Designing a nanobody against an N-acetyltransferase domain-containing protein

The target is an N-acetyltransferase domain-containing protein, of which this sequence may represent a single domain.

Target: MLRAATDDDVDIIRRLRNQRANRDVSINSHEITADEHAGWWAKTSVDPTRRVLIYERGGTTAGVVNFFDLEGPTGAWGFFLDADGLAERGETLPAWIEVMREATAYAFDELGLEGLTGEVLEHNTVVRQMNRRFRFVEGTPEVRYADGRELTVIPISLRKQDRRAQGKKS

Starting nanobody: QVQLQESGGGLVQAGGSLRLSCAASGNTKNLKIFGWYRQAPGKEREFVAGINDEYTYVADSVKGRFTISRDNAKNTVYLQMNSLKPEDTAVYYCAANKVRSVRAYWGQGTQVTVSS

Predicted complex (target, then binder):
């Protein structure tokens, strides 16, 4: 279930983002300090082109979904999960499928977007496979430099009309 | 529907000041988040300042020179721009959103030109 993030969520957002599994697949891989995170929240909470949602599972926080660049009919997104907690409970895959379904539905049905874009690290092959299952299309790889590392980033996109091929059933 | 109208742009000499206004009209119930963006020729759009009921934010590039404020009675947001520099030259856009709304509403923009 997705709900809007509030000031009460600021600490848990940082804690989940700083889990090793999440840092290892992020463009910015350093540990986010409390001061950096407070600055991010202060900016994000007043930016009309951004949305931060909390993904809840069984009544507890299990992830964070970010939408950004909400300037026109196309917007960008990304998310991270409570990787440690979900892995401990054996729920990583079902939670991942659920957040992909709910976040894309939110993007197209609640936000009214016509297109959804994102990025994934080239080496993150499991995420790239899941993106293909949800019919995201990969674009041309791009080289980025972040946190003292050279990274290859793959842009992804999904048009609203193309999502129906994923879930159509007779 | 919500419509946003910017005003107060123009030509000003470096070191001068301008005050931009953004008036919201139409179905303005629950508009809670307002922001100012700018775009210079050949550059990407930049978030300059934002305001909601609890917080304000001003980008590092204009911190100490620009101030955002809001008049809730007039559904108007202001950007006070002081100590203007030629690099502040851009089209300035107002954007607004409701806390639980889907997409931002945008104004048409107002040109600010700072001569040296």

The site combines helical residues (D7, W41, A42, K43, S45, V46, Y106, E110, L111), loop residues (D47 to T49, L70, E71, G112) and the strand residue R51. All structures and outcomes here come from computation, and none is measured experimentally. Each candidate is made from the template, the best design so far, and compared with it. Numbering is sequential along each chain, without antibody conventions. From here on, residues belong to the nanobody unless assigned to the target.

1. Y57H in CDR2 and V99T in CDR3 go into the starting design, whose placement is too uncertain to assign contacts. The candidate ranks lower. It also lacks a reliable pose, so there is no structural explanation.

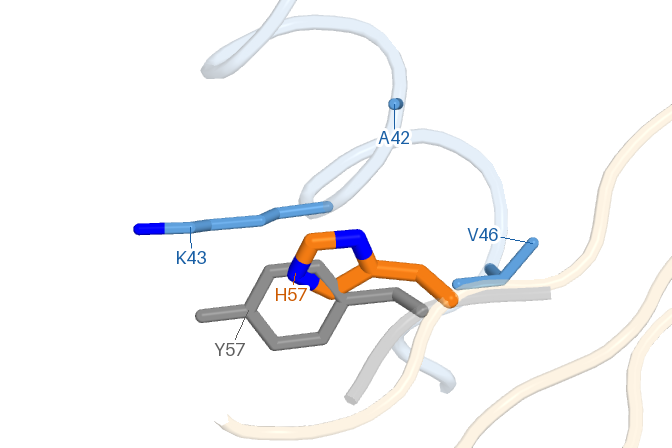
Y57H near target A42, K43 and V46, with the old side chain gray, the new one orange and target residues blue. These views use one predicted model apiece and draw its polar contacts as dashes; the text counts only contacts that most of the models share.

2. G50A in CDR2 and S101T in CDR3 each add a methyl group to the same uncertainly docked template. The pair underperforms in silico. The pose remains unresolved, and the starting design stays.

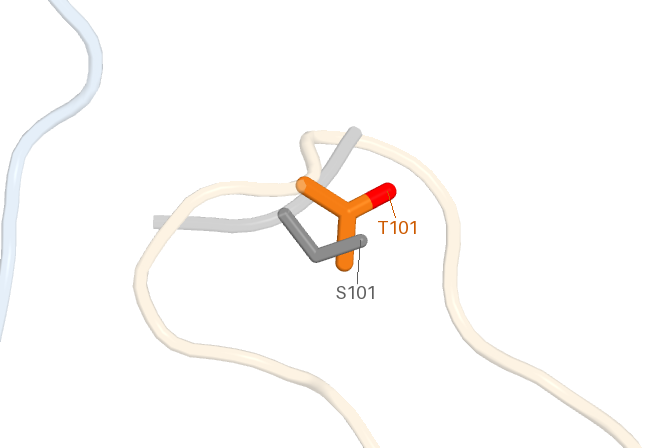
S101T, with the old binder superposed on the new pose and no target residue near enough to draw.

3. Y55R in CDR2 and N97L in CDR3 replace residues with no assignable partners. This candidate outperforms the start in silico and becomes the template. A defined pose emerges: R55 forms a salt bridge with target D7, hydrogen-bonds to target S45 and lies against target V46, while L97 rests on target P48 and R51. Charge pairing and nonpolar packing plausibly provide complementary anchors, though their contributions cannot be separated.

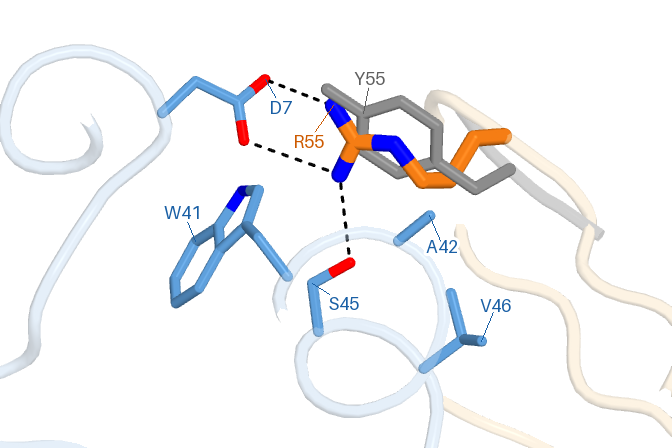
Y55R beside target D7, S45 and V46.

4. G50M and E54A alter CDR2, where G50 grazes target V46 and E54 sits near the like charge of target D7. The result is far inferior by the score, and no dependable pose survives. Removing a repulsion ought to help, so I suspect there is no room for methionine at 50, although neither mutation is tested alone.

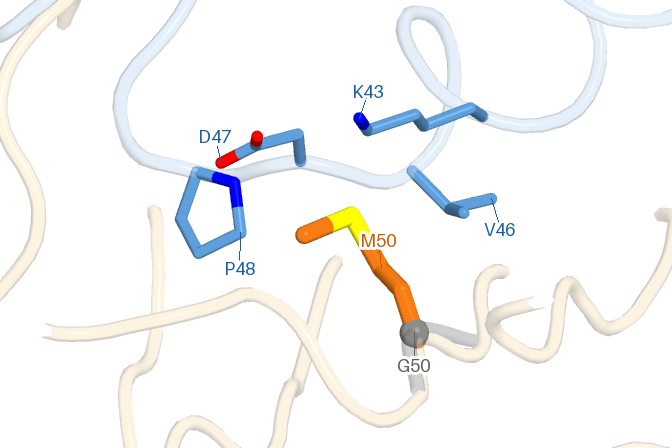
G50M superposed on the template's pose, near target K43, V46, D47 and P48.

5. I51T changes a CDR2 residue that brushes target V46, and E54D shortens the acid near target D7. Together they are expected to reduce affinity. Both relationships persist, and the V102 backbone gains a hydrogen bond to target R51. However, N52 loses its bond to the target S45 backbone, and R103 its bonds to the target G72 and G112 backbones, suggesting a costly shift of the loops.

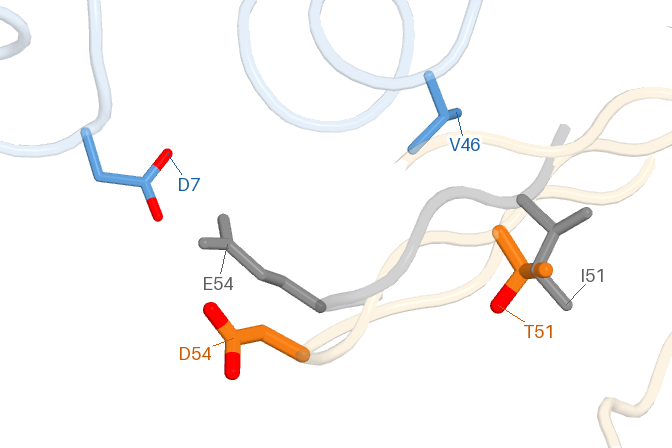
E54D and I51T with target D7 and V46.

6. N52Q, L97F and V102L enlarge interface residues. N52 bonds to the target S45 backbone and touches target V46, L97 meets target P48 and R51, and CDR3's V102 lies against target E110, L111 and G112. The candidate ranks far lower. Its docking becomes uncertain, perhaps because these close contacts cannot accommodate extra bulk.

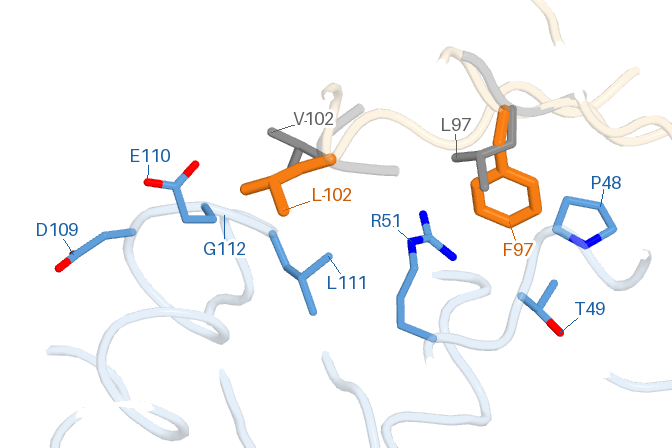
V102L and L97F superposed on the template's pose, near target P48, R51 and E110 to G112.

7. G50Q, R55K and A95G change the glycine beside target V46, the arginine paired with target D7, and a CDR3 alanine that skims target P48. They are predicted to destabilize the complex severely, leaving no trustworthy pose. Crowding at 50 is again plausible, but either accompanying mutation could contribute.

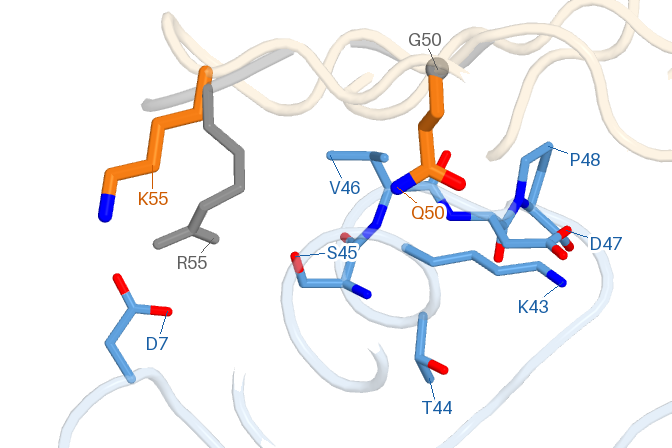
R55K and G50Q superposed on the template's pose, near target D7 and K43 to P48.

8. N52F replaces the hydrogen-bonding partner of the target S45 backbone, and Y57W enlarges a ring lying across target A42, K43 and V46. The candidate underperforms badly in silico and cannot be placed reliably. Phenylalanine cannot make the asparagine's hydrogen bond, and both new rings may crowd the helix.

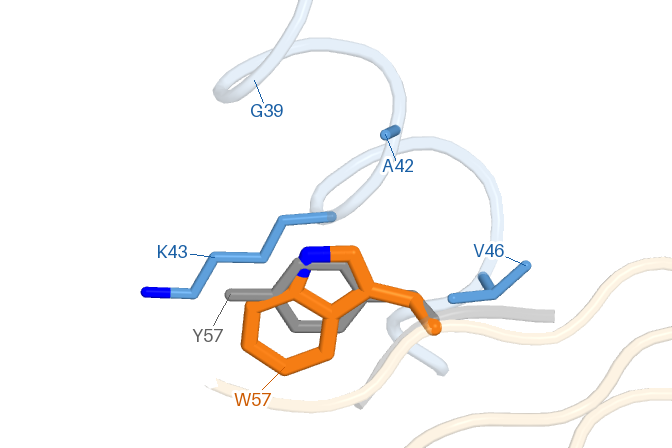
Y57W near target A42, K43 and V46.

9. N52M and L97W revisit the residues contacting target S45 and V46, and target P48 and R51, respectively. Predicted affinity falls sharply, and the pose is again uncertain. Glutamine, phenylalanine and methionine at 52 all accompany large setbacks, suggesting that a short polar side chain fits best, though each comes with other bulky mutations.

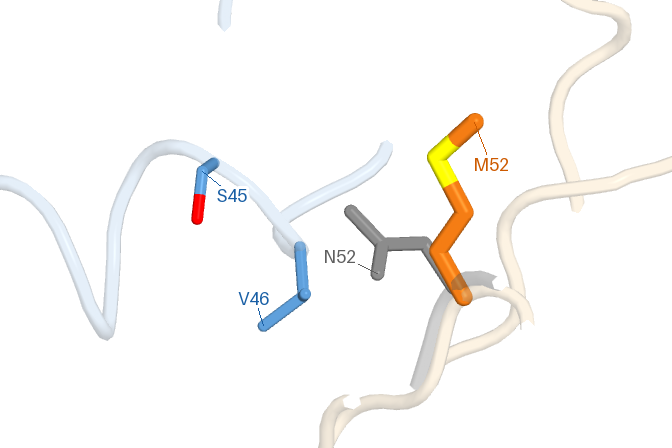
N52M superposed on the template's pose, beside target S45 and V46.

10. I51R, R55I and Y57P rework CDR2 residues that all touch target V46, with R55 also engaging target D7 and S45, and Y57 target A42 and K43. This combination is far inferior by the score. No clear pose remains. Isoleucine cannot supply the salt bridge, and proline may distort the backbone.

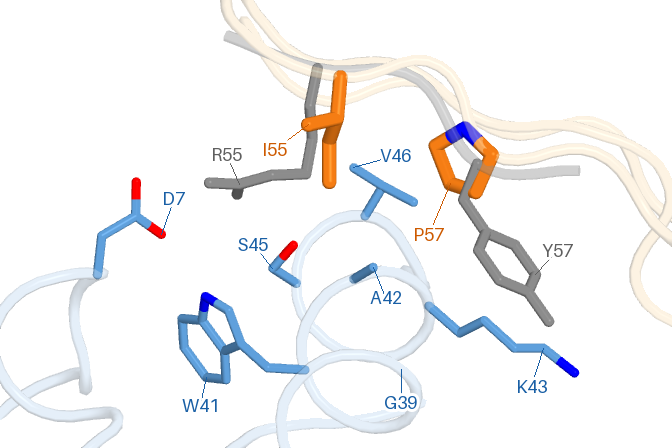
R55I and Y57P near target D7, A42, K43, S45 and V46.

11. F34Y in CDR1 joins V102N and A104T in CDR3. F34 grazes target V46, V102 contacts target E110 to G112, and A104 rests on target P48. The set is predicted to stabilize the complex and is carried forward. Y34 lightly touches target V46 and P48. N102 hydrogen-bonds to target R51 and Y106 while still contacting target E110. T104 keeps the contact with target P48 and bonds to its backbone and to target R51. Satisfying these polar groups probably outweighs the loss of R103's bonds to the target G72 and G112 backbones.

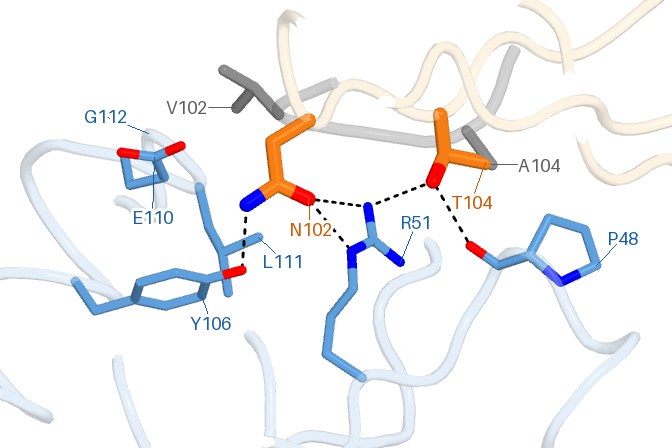
V102N and A104T among target P48, R51, Y106 and E110.

12. I33V trims a CDR1 residue lying against target V46 and P48, while Y57G removes the ring contacting target K43 and V46. The candidate ranks much lower. V33 retains its partners, G57 only brushes target A42 and V46, and framework D60 gains a salt bridge to target K43. Framework F47 loses contact with target K43 and V46, and N102 with target E110. Thinner packing around target V46 may be responsible.

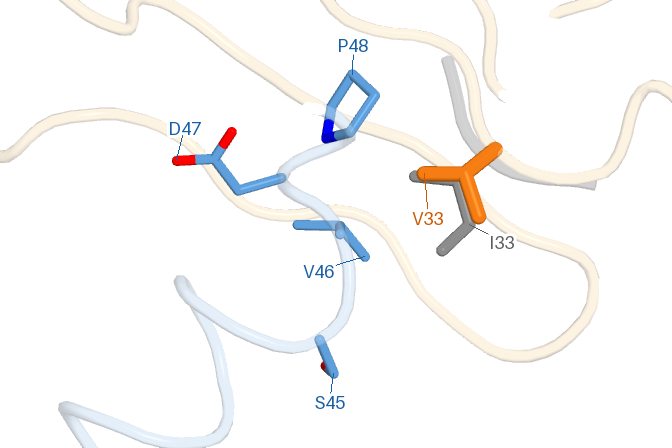
I33V beside target V46 and P48.

13. Y57I replaces that same ring on target K43 and V46, and N102L replaces the amide bonded to target R51 and Y106. The pair is expected to reduce affinity greatly, and the docking is no longer dependable. Leucine lacks side-chain hydrogen bonds, but so does the earlier valine, which permits a defined pose, so size or the change at 57 may also matter.

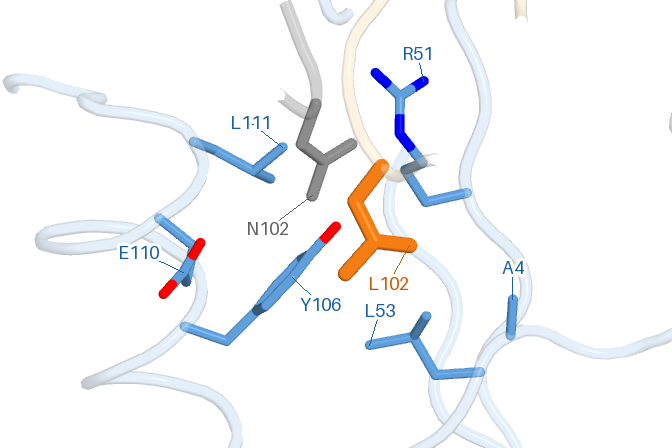
N102L near target R51, Y106, E110 and L111.

14. Y57G, removing the ring from target K43 and V46, is now paired with A95V, at the alanine skimming target P48. This candidate is superior by the score and becomes the template. V95 sits firmly against target P48, framework Y37 gains packing on target D47, and T104 on target T49. G57 again makes only glancing contact and D60 again pairs with target K43, while F47 leaves target V46 and N102 leaves target E110. Since candidate 12 shares Y57G, the contrast comes from keeping I33, adding V95, or both. Fuller packing around target P48 is a likely reason.

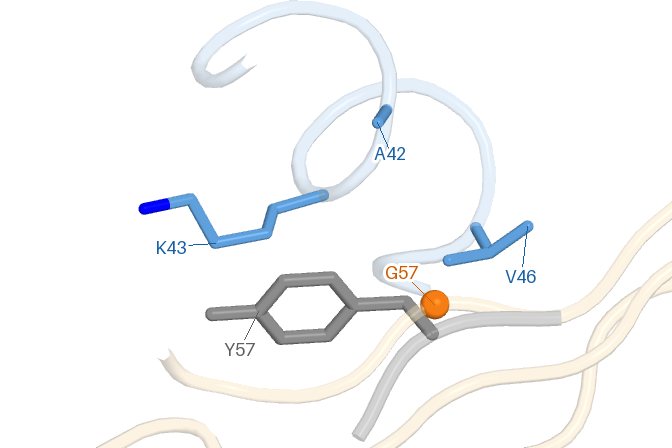
Y57G beside target A42, K43 and V46.

15. R55K changes the partner of target D7, S45 and V46, and R100V replaces a CDR3 residue without persistent target contacts. The candidate underperforms in silico. K55 preserves the arginine's partners, and V100 finds none. Elsewhere, framework R45 loses its salt bridge to target E71, framework W106 its bond to the target L70 backbone, and T104 its contact with target T49. These losses may explain the decline, but the local contacts do not show why they occur.

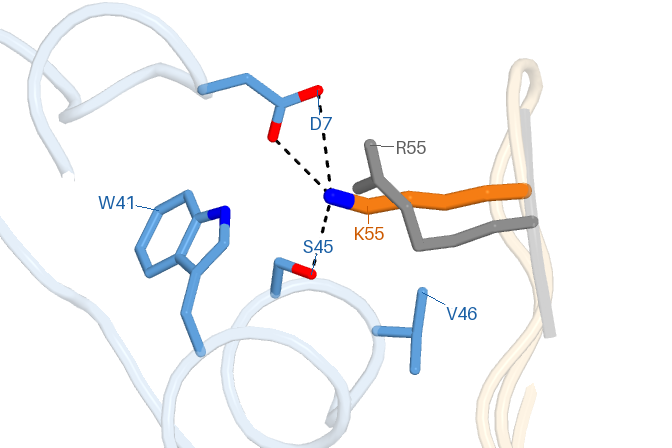
R55K with target D7, S45 and V46.

16. N102S and R103T shorten CDR3 residues that hydrogen-bond to target R51 and Y106, and to the target E110 and L111 backbones, respectively. The complex is predicted to be strongly destabilized. S102 keeps target Y106 and touches target L111 but loses target R51, while T103 has no lasting partner. T104 also loses packing on target P48 and T49, and W106 its bond to target L70. The shorter side chains probably lack the reach to secure the loop.

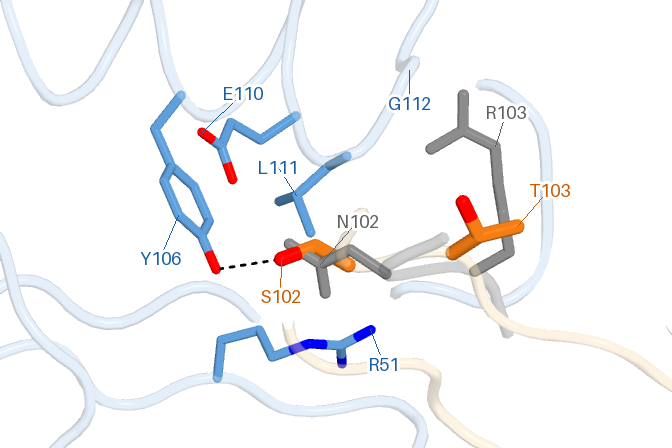
N102S and R103T near target R51, Y106, E110 and L111.

The best design is candidate 14, carrying F34Y, Y55R, Y57G, A95V, N97L, V102N and A104T. It ranks far above the start and has a confidently predicted interface.

Final nanobody: QVQLQESGGGLVQAGGSLRLSCAASGNTKNLKIYGWYRQAPGKEREFVAGINDERTGVADSVKGRFTISRDNAKNTVYLQMNSLKPEDTAVYYCVALKVRSNRTYWGQGTQVTVSS

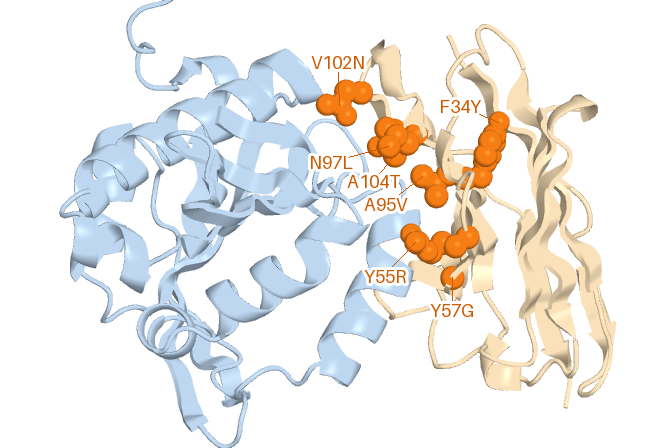
The final complex, with the target pale blue, the nanobody pale orange and side chains differing from the start as orange spheres.

The predictions favor moderately sized aliphatic side chains around target V46 and P48, supplied by I33, V95 and L97. Around this core they favor polar residues of suitable reach: N52 for the target S45 backbone, N102 and T104 for target R51, and R103 for the target E110 and L111 backbones. R55, D60 and R45 complement the charges of target D7, K43 and E71, while framework Y37, F47 and W106 extend the interface over target K43, D47, T49 and E71. Position 57 can do without its ring when I33 and V95 are present, and the repulsion between E54 and target D7 remains unresolved. Although mutations are always tested in combination, the predictions argue against enlarging 50, 52 or 97, placing leucine at 102, removing the positive charge at 55, or shortening 102 and 103 together.